The target was the flagellar assembly factor FliW from Alphaproteobacteria.

Target sequence: MKDNNKTRQDTPMVDVAESLKIYEFPTGVPGFPDLKKFYIQKLKDGFYDPLKLMVSVDNPAISFILYPHVNGESLFDKESLCDFAKAYDREQNDVDIYSVVTVREPNGHLHLTTNLKAPIVLDPNCQKGWQHILTSKDSDLAFPLEGLSENFQKVRAQNHS

Starting nanobody (VHH), numbered sequentially along the chain: EVQLVESGGGLVQPGGSLRLSCAASDYTLSDSTNGWYRQAPGKGREFVAAIGYDGVLLYADSVKGRFTISRDNSKNTVYLQMNSLRAEDTAVYYCAAGDIWRTGFQYWGQGTQVTVSS

Here is the predicted structure of the unmutated complex.
Amino acid sequence: MKDNNKTRQDTPMVDVAESLKIYEFPTGVPGFPDLKKFYIQKLKDGFYDPLKLMVSVDNPAISFILYPHVNGESLFDKESLCDFAKAYDREQNDVDIYSVVTVREPNGHLHLTTNLKAPIVLDPNCQKGWQHILTSKDSDLAFPLEGLSENFQKVRAQNHS
Amino acid sequence: EVQLVESGGGLVQPGGSLRLSCAASDYTLSDSTNGWYRQAPGKGREFVAAIGYDGVLLYADSVKGRFTISRDNSKNTVYLQMNSLRAEDTAVYYCAAGDIWRTGFQYWGQGTQVTVSS
């Protein structure tokens, strides 16, 4: 069978979204309150580690680069990670926690920062997601990711050759 | 400079088929997300289909089961096979691609007209 409609011309294609782990964001994300369905896309190893991409199912032009916060490799302290999970009635081990990465290009050079004021909390067991807005003055809106900036500059040059 | 060039549009009767192509130069489509969007007269641009960096395929509900997106990496070309066309599919179809480090699609073709009419 060359495609999924070979035997049933009017049968809809297999919905790829149903085979993916799709996270529902009940309130959307800031700036896109109407985009409520996202999936997490793996990126090419070696250039983008540890980053992932969160892509809107309804409008794939809208995506967010995510920096993971795992034990031993987090810009948040352990108490904060636990608090983010508790805000949604979860334990830290029940959720994956990320912060959104912003890429800027001052003077032609890529500069990556991550937003520590609005972590993303994902529950993979029930497929729910939240952008958790912090009110603390101690969190950084644009925390630098210096080592990753150089890697992204290399990818840009390769992709545009 | 990055260029995306669509082809394959035209006039077709309801129930007919068309295959759109989008060839890229100075840009590697397989290292990015690629999509098709369309804009009908008097309407906003709407999502049709996408193929992700990881190869995941996404479709708007209005085209599921009728349209198929694919990519040929050796030709640096993305396709949209459109079957069982309806009058509502009449639009300018745009190919788009975007760097994964930015939100949105930064590169767009000029569009190709698809007209479904008896």
């Amino acid at each position: 069978m060359k495609d999924n409609n070979k035997t049933r011309q009017d049968t809809p294609m297999v919905d790829v979204a149903e085979s993916l782990k799709i996270y529902e964001f009940p309130t959307g994300v800031p700036g896109f309150p109407d985009l409520k369905k996202f999936y997490i896309q793996k990126l090419k190893d070696g250039f983008y580690d540890p980053l992932k991409l969160m892509v809107s199912v309804d409008n794939p032009a809208i995506s967010f680069i995510l920096y993971p916060h795992v034990n031993g490799e987090s810009l948040f302290d352990k108490e904060s990670l636990c608090d983010f999970a508790k805000a949604y009635d979860r334990e830290q081990n029940d959720v994956d926690i990320y912060s959104v990465v912003t890429v800027r290009e001052p003077n032609g050079h890529l500069h990556l920062t991550t937003n520590l004021k609005a972590p993303i909390v994902l529950d993979p067991n029930c497929q729910k997601g939240w952008q958790h807005i912090l009110t603390s003055k101690d969190s950084d809106l644009a925390f630098p990711l210096e080592g990753l900036s150089e890697n992204f500059q290399k990818v840009r040059a390769q992709n545009h050759s | 400079e990055v260029q995306l060039v669509e082809s394959g549009g035209g006039l077709v009767q309801p129930g007919g088929s068309l295959r759109l192509s989008c060839a890229a130069s100075d840009y590697t489509l397989s290292d990015s997300t690629n999509g098709w969007y369309r804009q009908a007269p008097g309407k906003g641009r709407e999502f049709v289909a996408a193929i992700g960096y990881d190869g995941v395929l996404l479709y708007a509900d209005s085209v599921k089961g009728r349209f198929t997106i694919s990519r040929d990496n050796s030709k640096n070309t993305v396709y949209l096979q459109m079957n069982s066309l309806r009058a509502e599919d009449t639009a300018v179809y745009y190919c788009a691609a975007g760097d994964i480090w930015r939100t949105g699609f930064q590169y767009w073709g000029q569009g190709t007209q698809v007209t479904v009419s008896s």

The structures described here were computed, and every change in binding is a prediction rather than a measurement.

The first round made two CDR2 replacements, Y53I/L58R, and predicted binding was greatly reduced. Binder Tyr53 had lain against target Gln41, Leu43 and Lys44 and hydrogen-bonded to the Lys44 backbone, while binder Leu58 had rested on target Val57 and Pro60. Isoleucine has no hydroxyl to offer, and arginine brings a charge to a nonpolar patch. The variant had no reliable pose, and this round could not separate the two effects. The starting design remained the baseline.

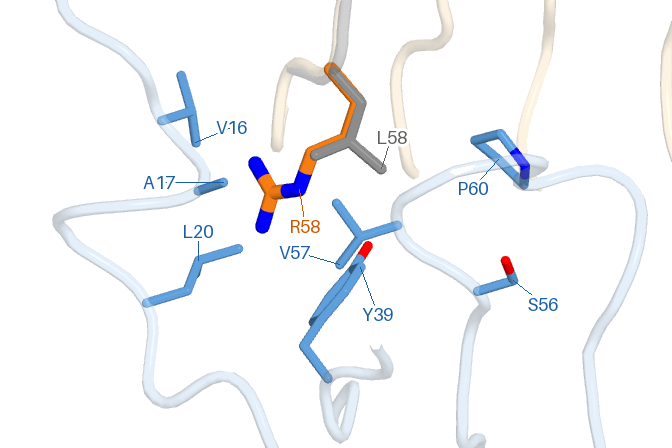
L58R overlaid on the earlier pose near target Tyr39, Val57 and Pro60, with the old side chain gray, the new one orange and target residues blue. In every panel, a dashed line is a polar contact in that particular model; the discussion ignores those that don't recur across predictions.

Round 2 tried T33H in CDR1, which sharply reduced predicted binding and was dropped. Binder Thr33 had only grazed target Gln41, and with histidine the complex could not be placed with confidence. So faint an original contact did not explain so large a loss.

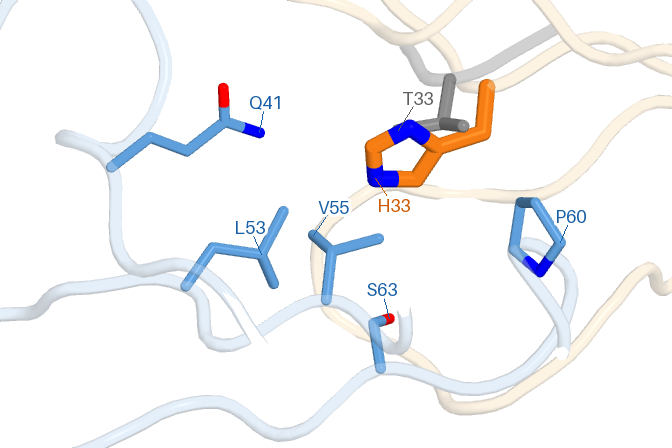
T33H beside target Gln41, Leu53 and Val55.

With A50D in round 3, predicted binding was again heavily reduced, and the baseline stood. The methyl group of binder Ala50, in CDR2, had sat against the ring of target Pro60. No dependable pose emerged for aspartate, probably because a carboxylate there would have to shed water without gaining a polar partner.

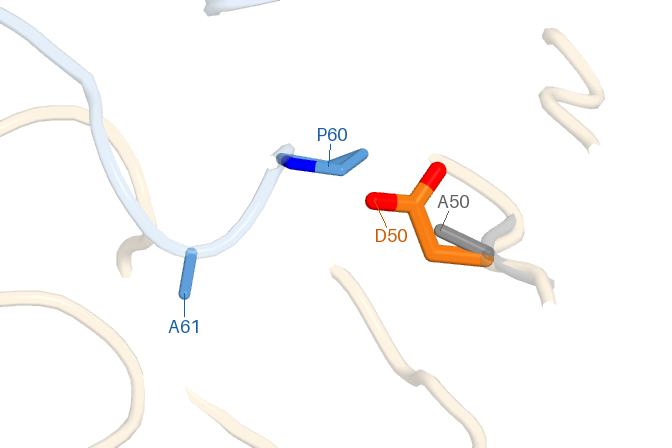
A50D superimposed on the earlier pose, with target Pro60 and Ala61.

Round 4 introduced I100S in CDR3 and improved predicted binding. Binder Ile100 had pressed against target Tyr48, whereas serine only brushed Leu43, Lys44, Tyr48 and Leu53. The pose shifted, bringing binder Trp101 onto target Tyr48 and binder Thr103 onto target Ser63 and Phe64. In exchange, binder Tyr27 left target His160, and binder Tyr53 and Asp54 lost their hydrogen bonds to the target's Lys44 backbone and Gln41, respectively. The smaller side chain may have let its neighbors in the loop settle more closely. This variant became the baseline.

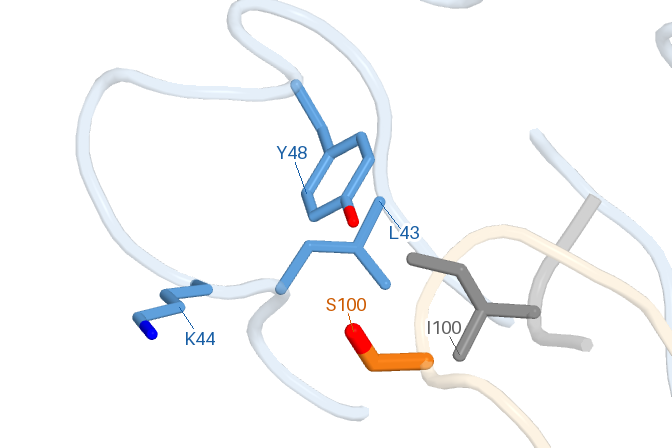
I100S next to target Leu43, Lys44 and Tyr48.

In round 5, G104K reduced predicted binding by a wide margin and was set aside. The backbone of binder Gly104, in CDR3, had hydrogen-bonded to target Ser63. Lysine lay against target Ile62 instead, and the pose moved. Binder Arg102 and Thr103 picked up backbone hydrogen bonds with target Ser63, but Thr103 lost its packing on Ser63 and Ile65. The loop seemed to approach this target strand best with no side chain at position 104.

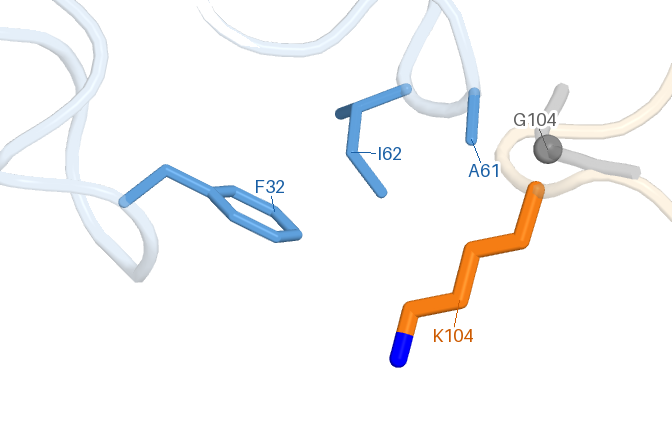
G104K with target Phe32, Ala61 and Ile62.

Round 6 tested L58R alone. Predicted binding was strongly reduced, so the baseline kept leucine. The binder's contact with target Val57 and Pro60 gave way to an uncertain pose. Arginine was therefore damaging even without Y53I, consistent with this patch preferring a hydrocarbon side chain.

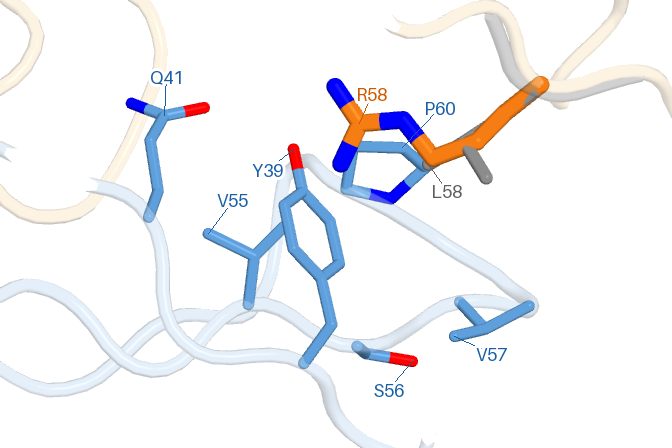
L58R laid over the earlier pose, near target Tyr39, Val57 and Pro60.

The pair D31T/L58G, in round 7, also left predicted binding much reduced and was discarded. Binder Asp31 in CDR1 had formed a salt bridge with target Lys44, which neutral threonine cannot reproduce, and glycine removed the side chain that had covered target Val57 and Pro60. No trustworthy pose was found, and either replacement could have been responsible.

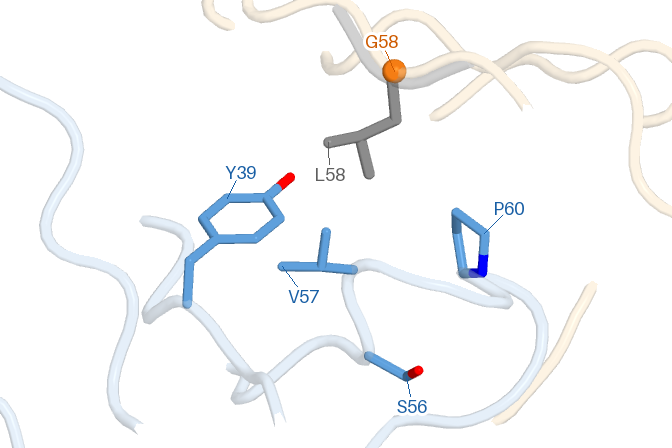
L58G mapped onto the earlier pose, with target Ser56, Val57 and Pro60.

Round 8 made L58E, and predicted binding was severely reduced, leaving the baseline as it was. As with arginine, binder Leu58's packing on target Val57 and Pro60 was replaced by no well-defined arrangement. Since both signs of charge fared badly, the likely problem was placing any charged group against this nonpolar surface.

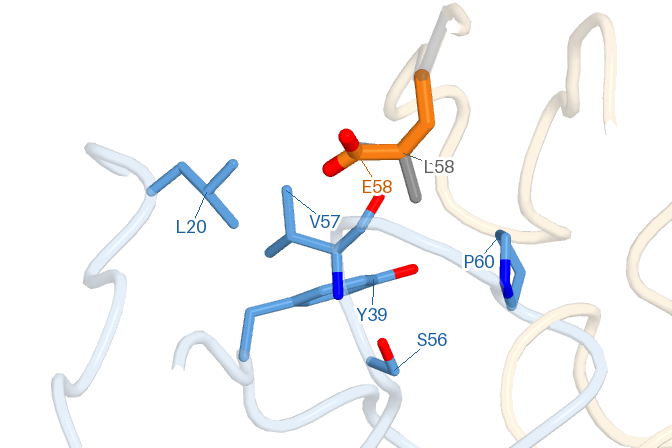
L58E overlaid on the earlier pose beside target Tyr39, Val57 and Pro60.

After T103A in round 9, predicted binding was essentially unchanged. Binder Thr103 in CDR3 had touched target Ser63, Phe64 and Ile65, and alanine retained only Ser63. The extra reach and hydroxyl of threonine apparently contributed little in this pose. With nothing gained, the baseline kept threonine.

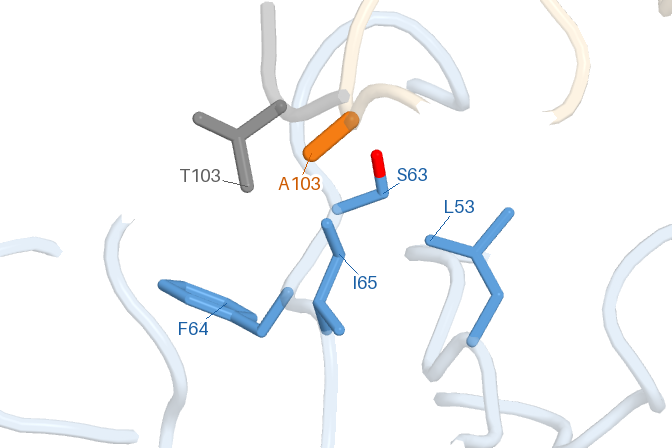
T103A facing target Ser63, Phe64 and Ile65.

Round 10 combined D54R/R102I, which reduced predicted binding drastically and was not retained. Binder Asp54 in CDR2 had lain against target Gln41, and binder Arg102 in CDR3 had made only glancing contact with target Leu53 and Ile65. One replacement reversed a charge and lengthened the side chain, and the other removed a charge. With no credible pose and no test of either alone, the cause stayed unresolved.

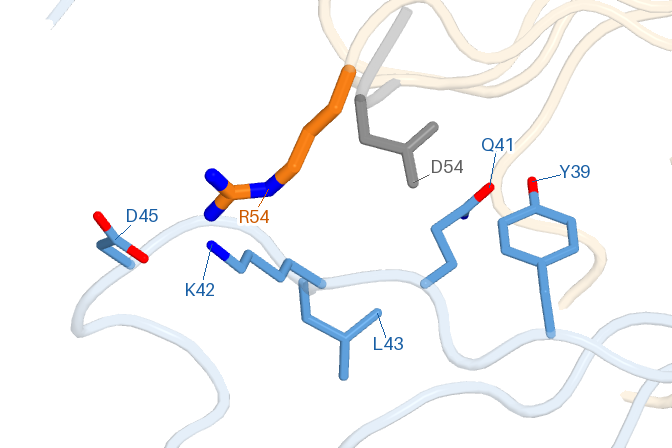
D54R placed on the earlier pose, near target Tyr39, Gln41 and Lys42.

S100Y followed in round 11 and reduced predicted binding, so serine stayed. Tyrosine packed against target Lys44 and Tyr48, which binder Ser100 had hardly reached. Binder Tyr53 gained a hydrogen bond to the target's Lys42 backbone, and binder Leu58 slid from target Pro60 to Tyr39. As with the original isoleucine, more contact at position 100 did not pay, perhaps because bulk there disturbed the fit elsewhere.

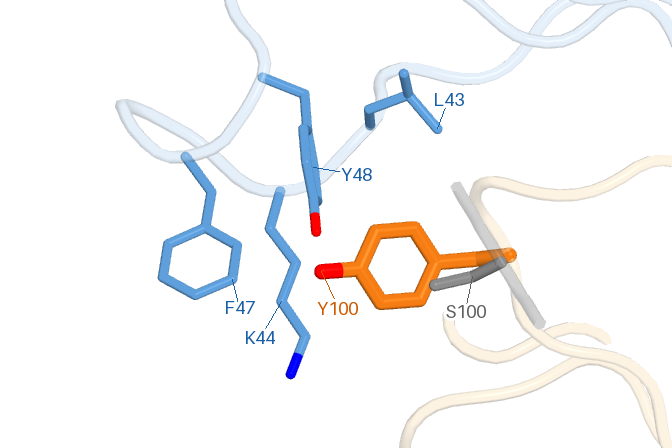
S100Y among target Leu43, Lys44, Phe47 and Tyr48.

For L58M/G104Y in round 12, predicted binding was far below that of the baseline, which was kept. Binder Met58 held on to target Pro60 but exchanged Val57 for Tyr39. Binder Tyr104 lay on target Phe32 and Ile62, in place of glycine's backbone hydrogen bond to Ser63. In the shifted pose, binder Tyr53 gained hydrogen bonds to the target backbone at Lys42 and Lys44, but binder Thr103 came away from target Ser63, Phe64 and Ile65. The resemblance to G104K suggested trouble at position 104, although methionine's share was not isolated.

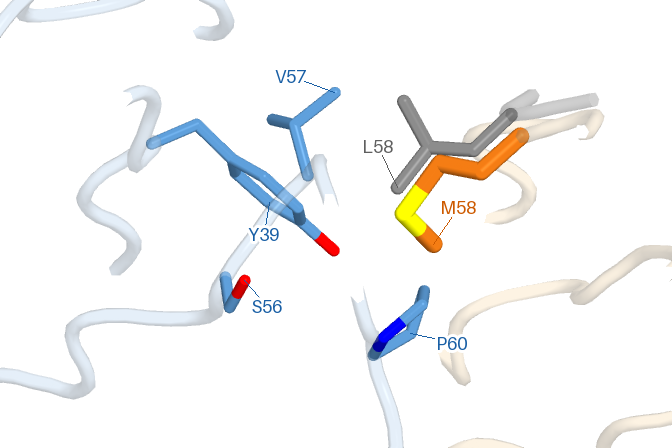
L58M with target Tyr39, Val57 and Pro60.

Round 13 tried S100G, and a large reduction in predicted binding ruled it out. The light contacts of binder Ser100 with target Leu43, Lys44, Tyr48 and Leu53 were succeeded by no reliable pose. Smaller was thus not always better at this position. Glycine may have made CDR3 too flexible, where serine limited bulk while still restraining the backbone.

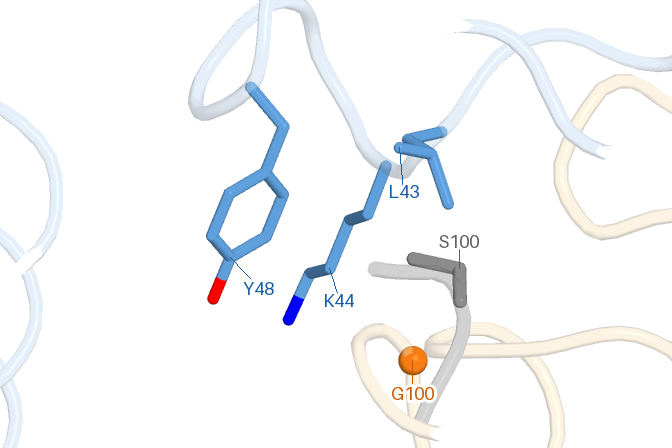
S100G near target Leu43, Lys44 and Tyr48.

Predicted binding was reduced by V56L in round 14, and the baseline was unaltered. Leucine at this CDR2 position met the same target residues as valine, Leu20 and Tyr39. Binder Tyr53 gained hydrogen bonds to the target backbone at Lys42 and Lys44, but binder Leu58 moved off target Pro60 onto Tyr39. The longer side chain found no new partner and may have nudged its neighbor away from the proline, a move also seen with S100Y.

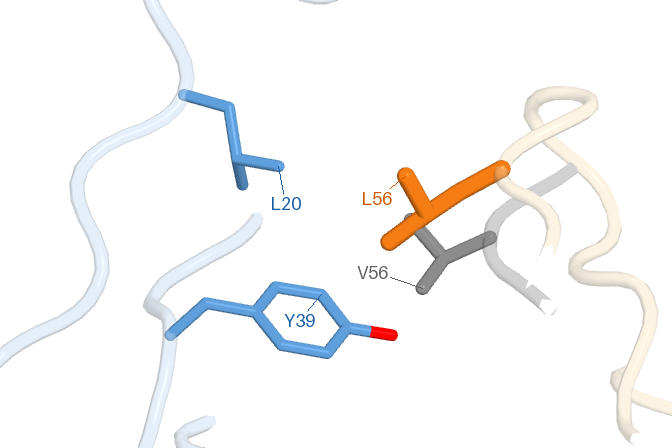
V56L against target Leu20 and Tyr39.

Round 15 brought T33P, which reduced predicted binding steeply and was not carried forward. In this baseline, binder Thr33 hydrogen-bonded to target Gln41, and the proline variant gave no convincing pose. Proline lacks both the hydroxyl and a backbone amide hydrogen, and its ring may have distorted the end of CDR1.

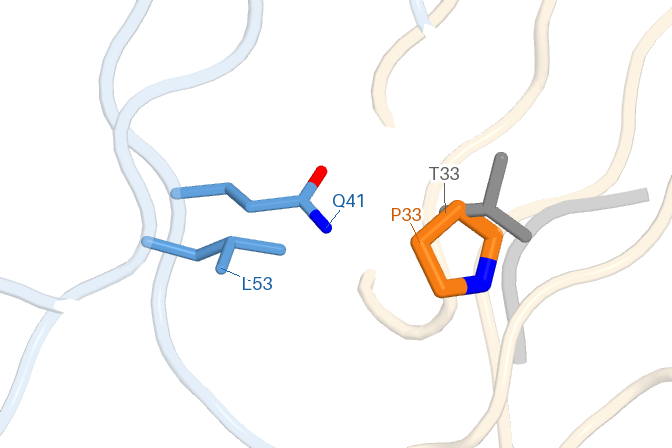
T33P beside target Gln41 and Leu53.

In round 16, T33K/G52L improved predicted binding and became the baseline. Binder Lys33 gave up threonine's hydrogen bond to target Gln41 and made no lasting target contact. In CDR2, binder Gly52 had scarcely touched Gln41, whereas leucine packed on target Tyr39 and Val55. As the pose shifted, binder Tyr37 settled on target Ala61 and binder Asp54 packed against and hydrogen-bonded to target Tyr39, while the salt bridge from binder Asp31 to target Lys44 was lost. The new hydrophobic contact was a plausible source of the gain, but neither replacement was tested alone. The result did show that Thr33's hydrogen bond was dispensable in this setting.

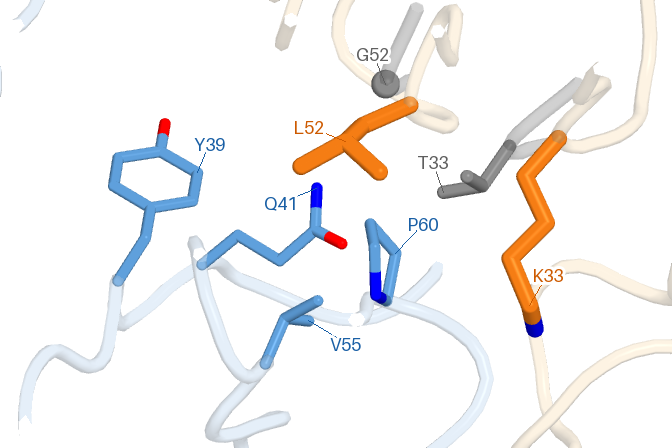
G52L and T33K with target Tyr39, Gln41, Val55 and Pro60.

Round 17 made L57A in CDR2, and predicted binding improved, so the replacement was kept. Binder Leu57 had only skimmed target Met13, and alanine similarly skimmed Thr11. The pose shifted again. Binder Asp31 regained its salt bridge with target Lys44, and binder Tyr53 packed on target Gln41. Binder Tyr37 lost its packing on target Ala61, as did binder Asp54 on target Tyr39 and Gln41. The benefit probably came from this resettling, since position 57 itself contributed little contact.

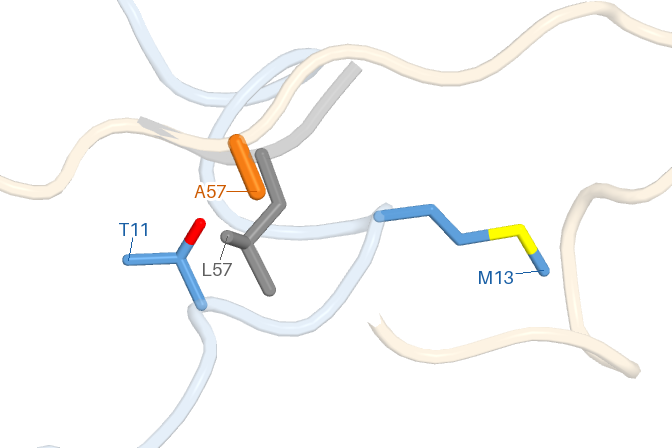
L57A near target Thr11 and Met13.

The best design carried T33K/G52L/L57A/I100S. Its predicted binding was greatly improved over the start, and its interface was modelled with confidence.

Final sequence: EVQLVESGGGLVQPGGSLRLSCAASDYTLSDSKNGWYRQAPGKGREFVAAILYDGVALYADSVKGRFTISRDNSKNTVYLQMNSLRAEDTAVYYCAAGDSWRTGFQYWGQGTQVTVSS

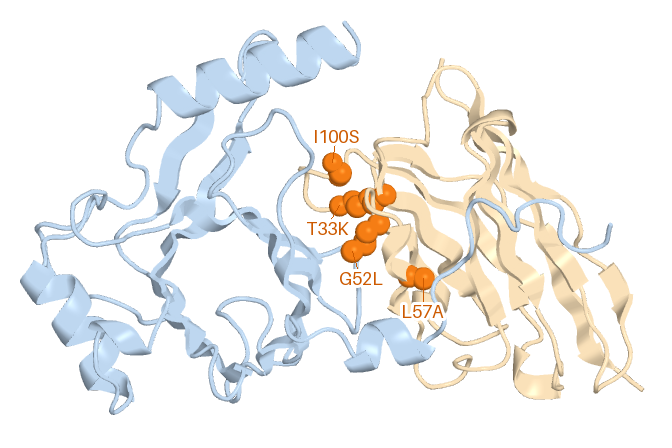
The whole final complex, with the target pale blue, the binder pale orange and side chains that differ from the start as orange spheres.

The predictions favored a binder that covered target Pro60 and Ala61 with nonpolar side chains, supplied by its own Phe47, Ala50, Leu58 and Phe105. Binder Tyr37 added hydrogen bonds to target Asn59 and the Ala61 backbone. Nearby, target Tyr39 suited the aliphatic side chains of binder Leu52 and Val56, with Leu52 also reaching Val55. The target's stretch from Gln41 to Lys44 took a mix of packing and polar contacts: binder Tyr53 lay along it and bonded to its backbone, Asp54 hydrogen-bonded to Gln41, and Asp31 paired with Lys44.

In CDR3, the large ring of binder Trp101 packed on target Phe47, Val103, Leu110, Phe152 and Arg156, though it was never varied. Binder Arg102 formed a salt bridge with target Glu105 despite the like charge of Arg156 nearby. The loop hydrogen-bonded to the target backbone at Ala61 and Ser63, and did best with glycine at binder position 104 and serine at 100, while 103 tolerated alanine. At binder position 57, alanine was favored over leucine.

The binder changes that the predictions disfavored were aspartate at 50, either charge at 58, a large side chain at 104, tyrosine or glycine at 100, leucine at 56, and histidine or proline at 33.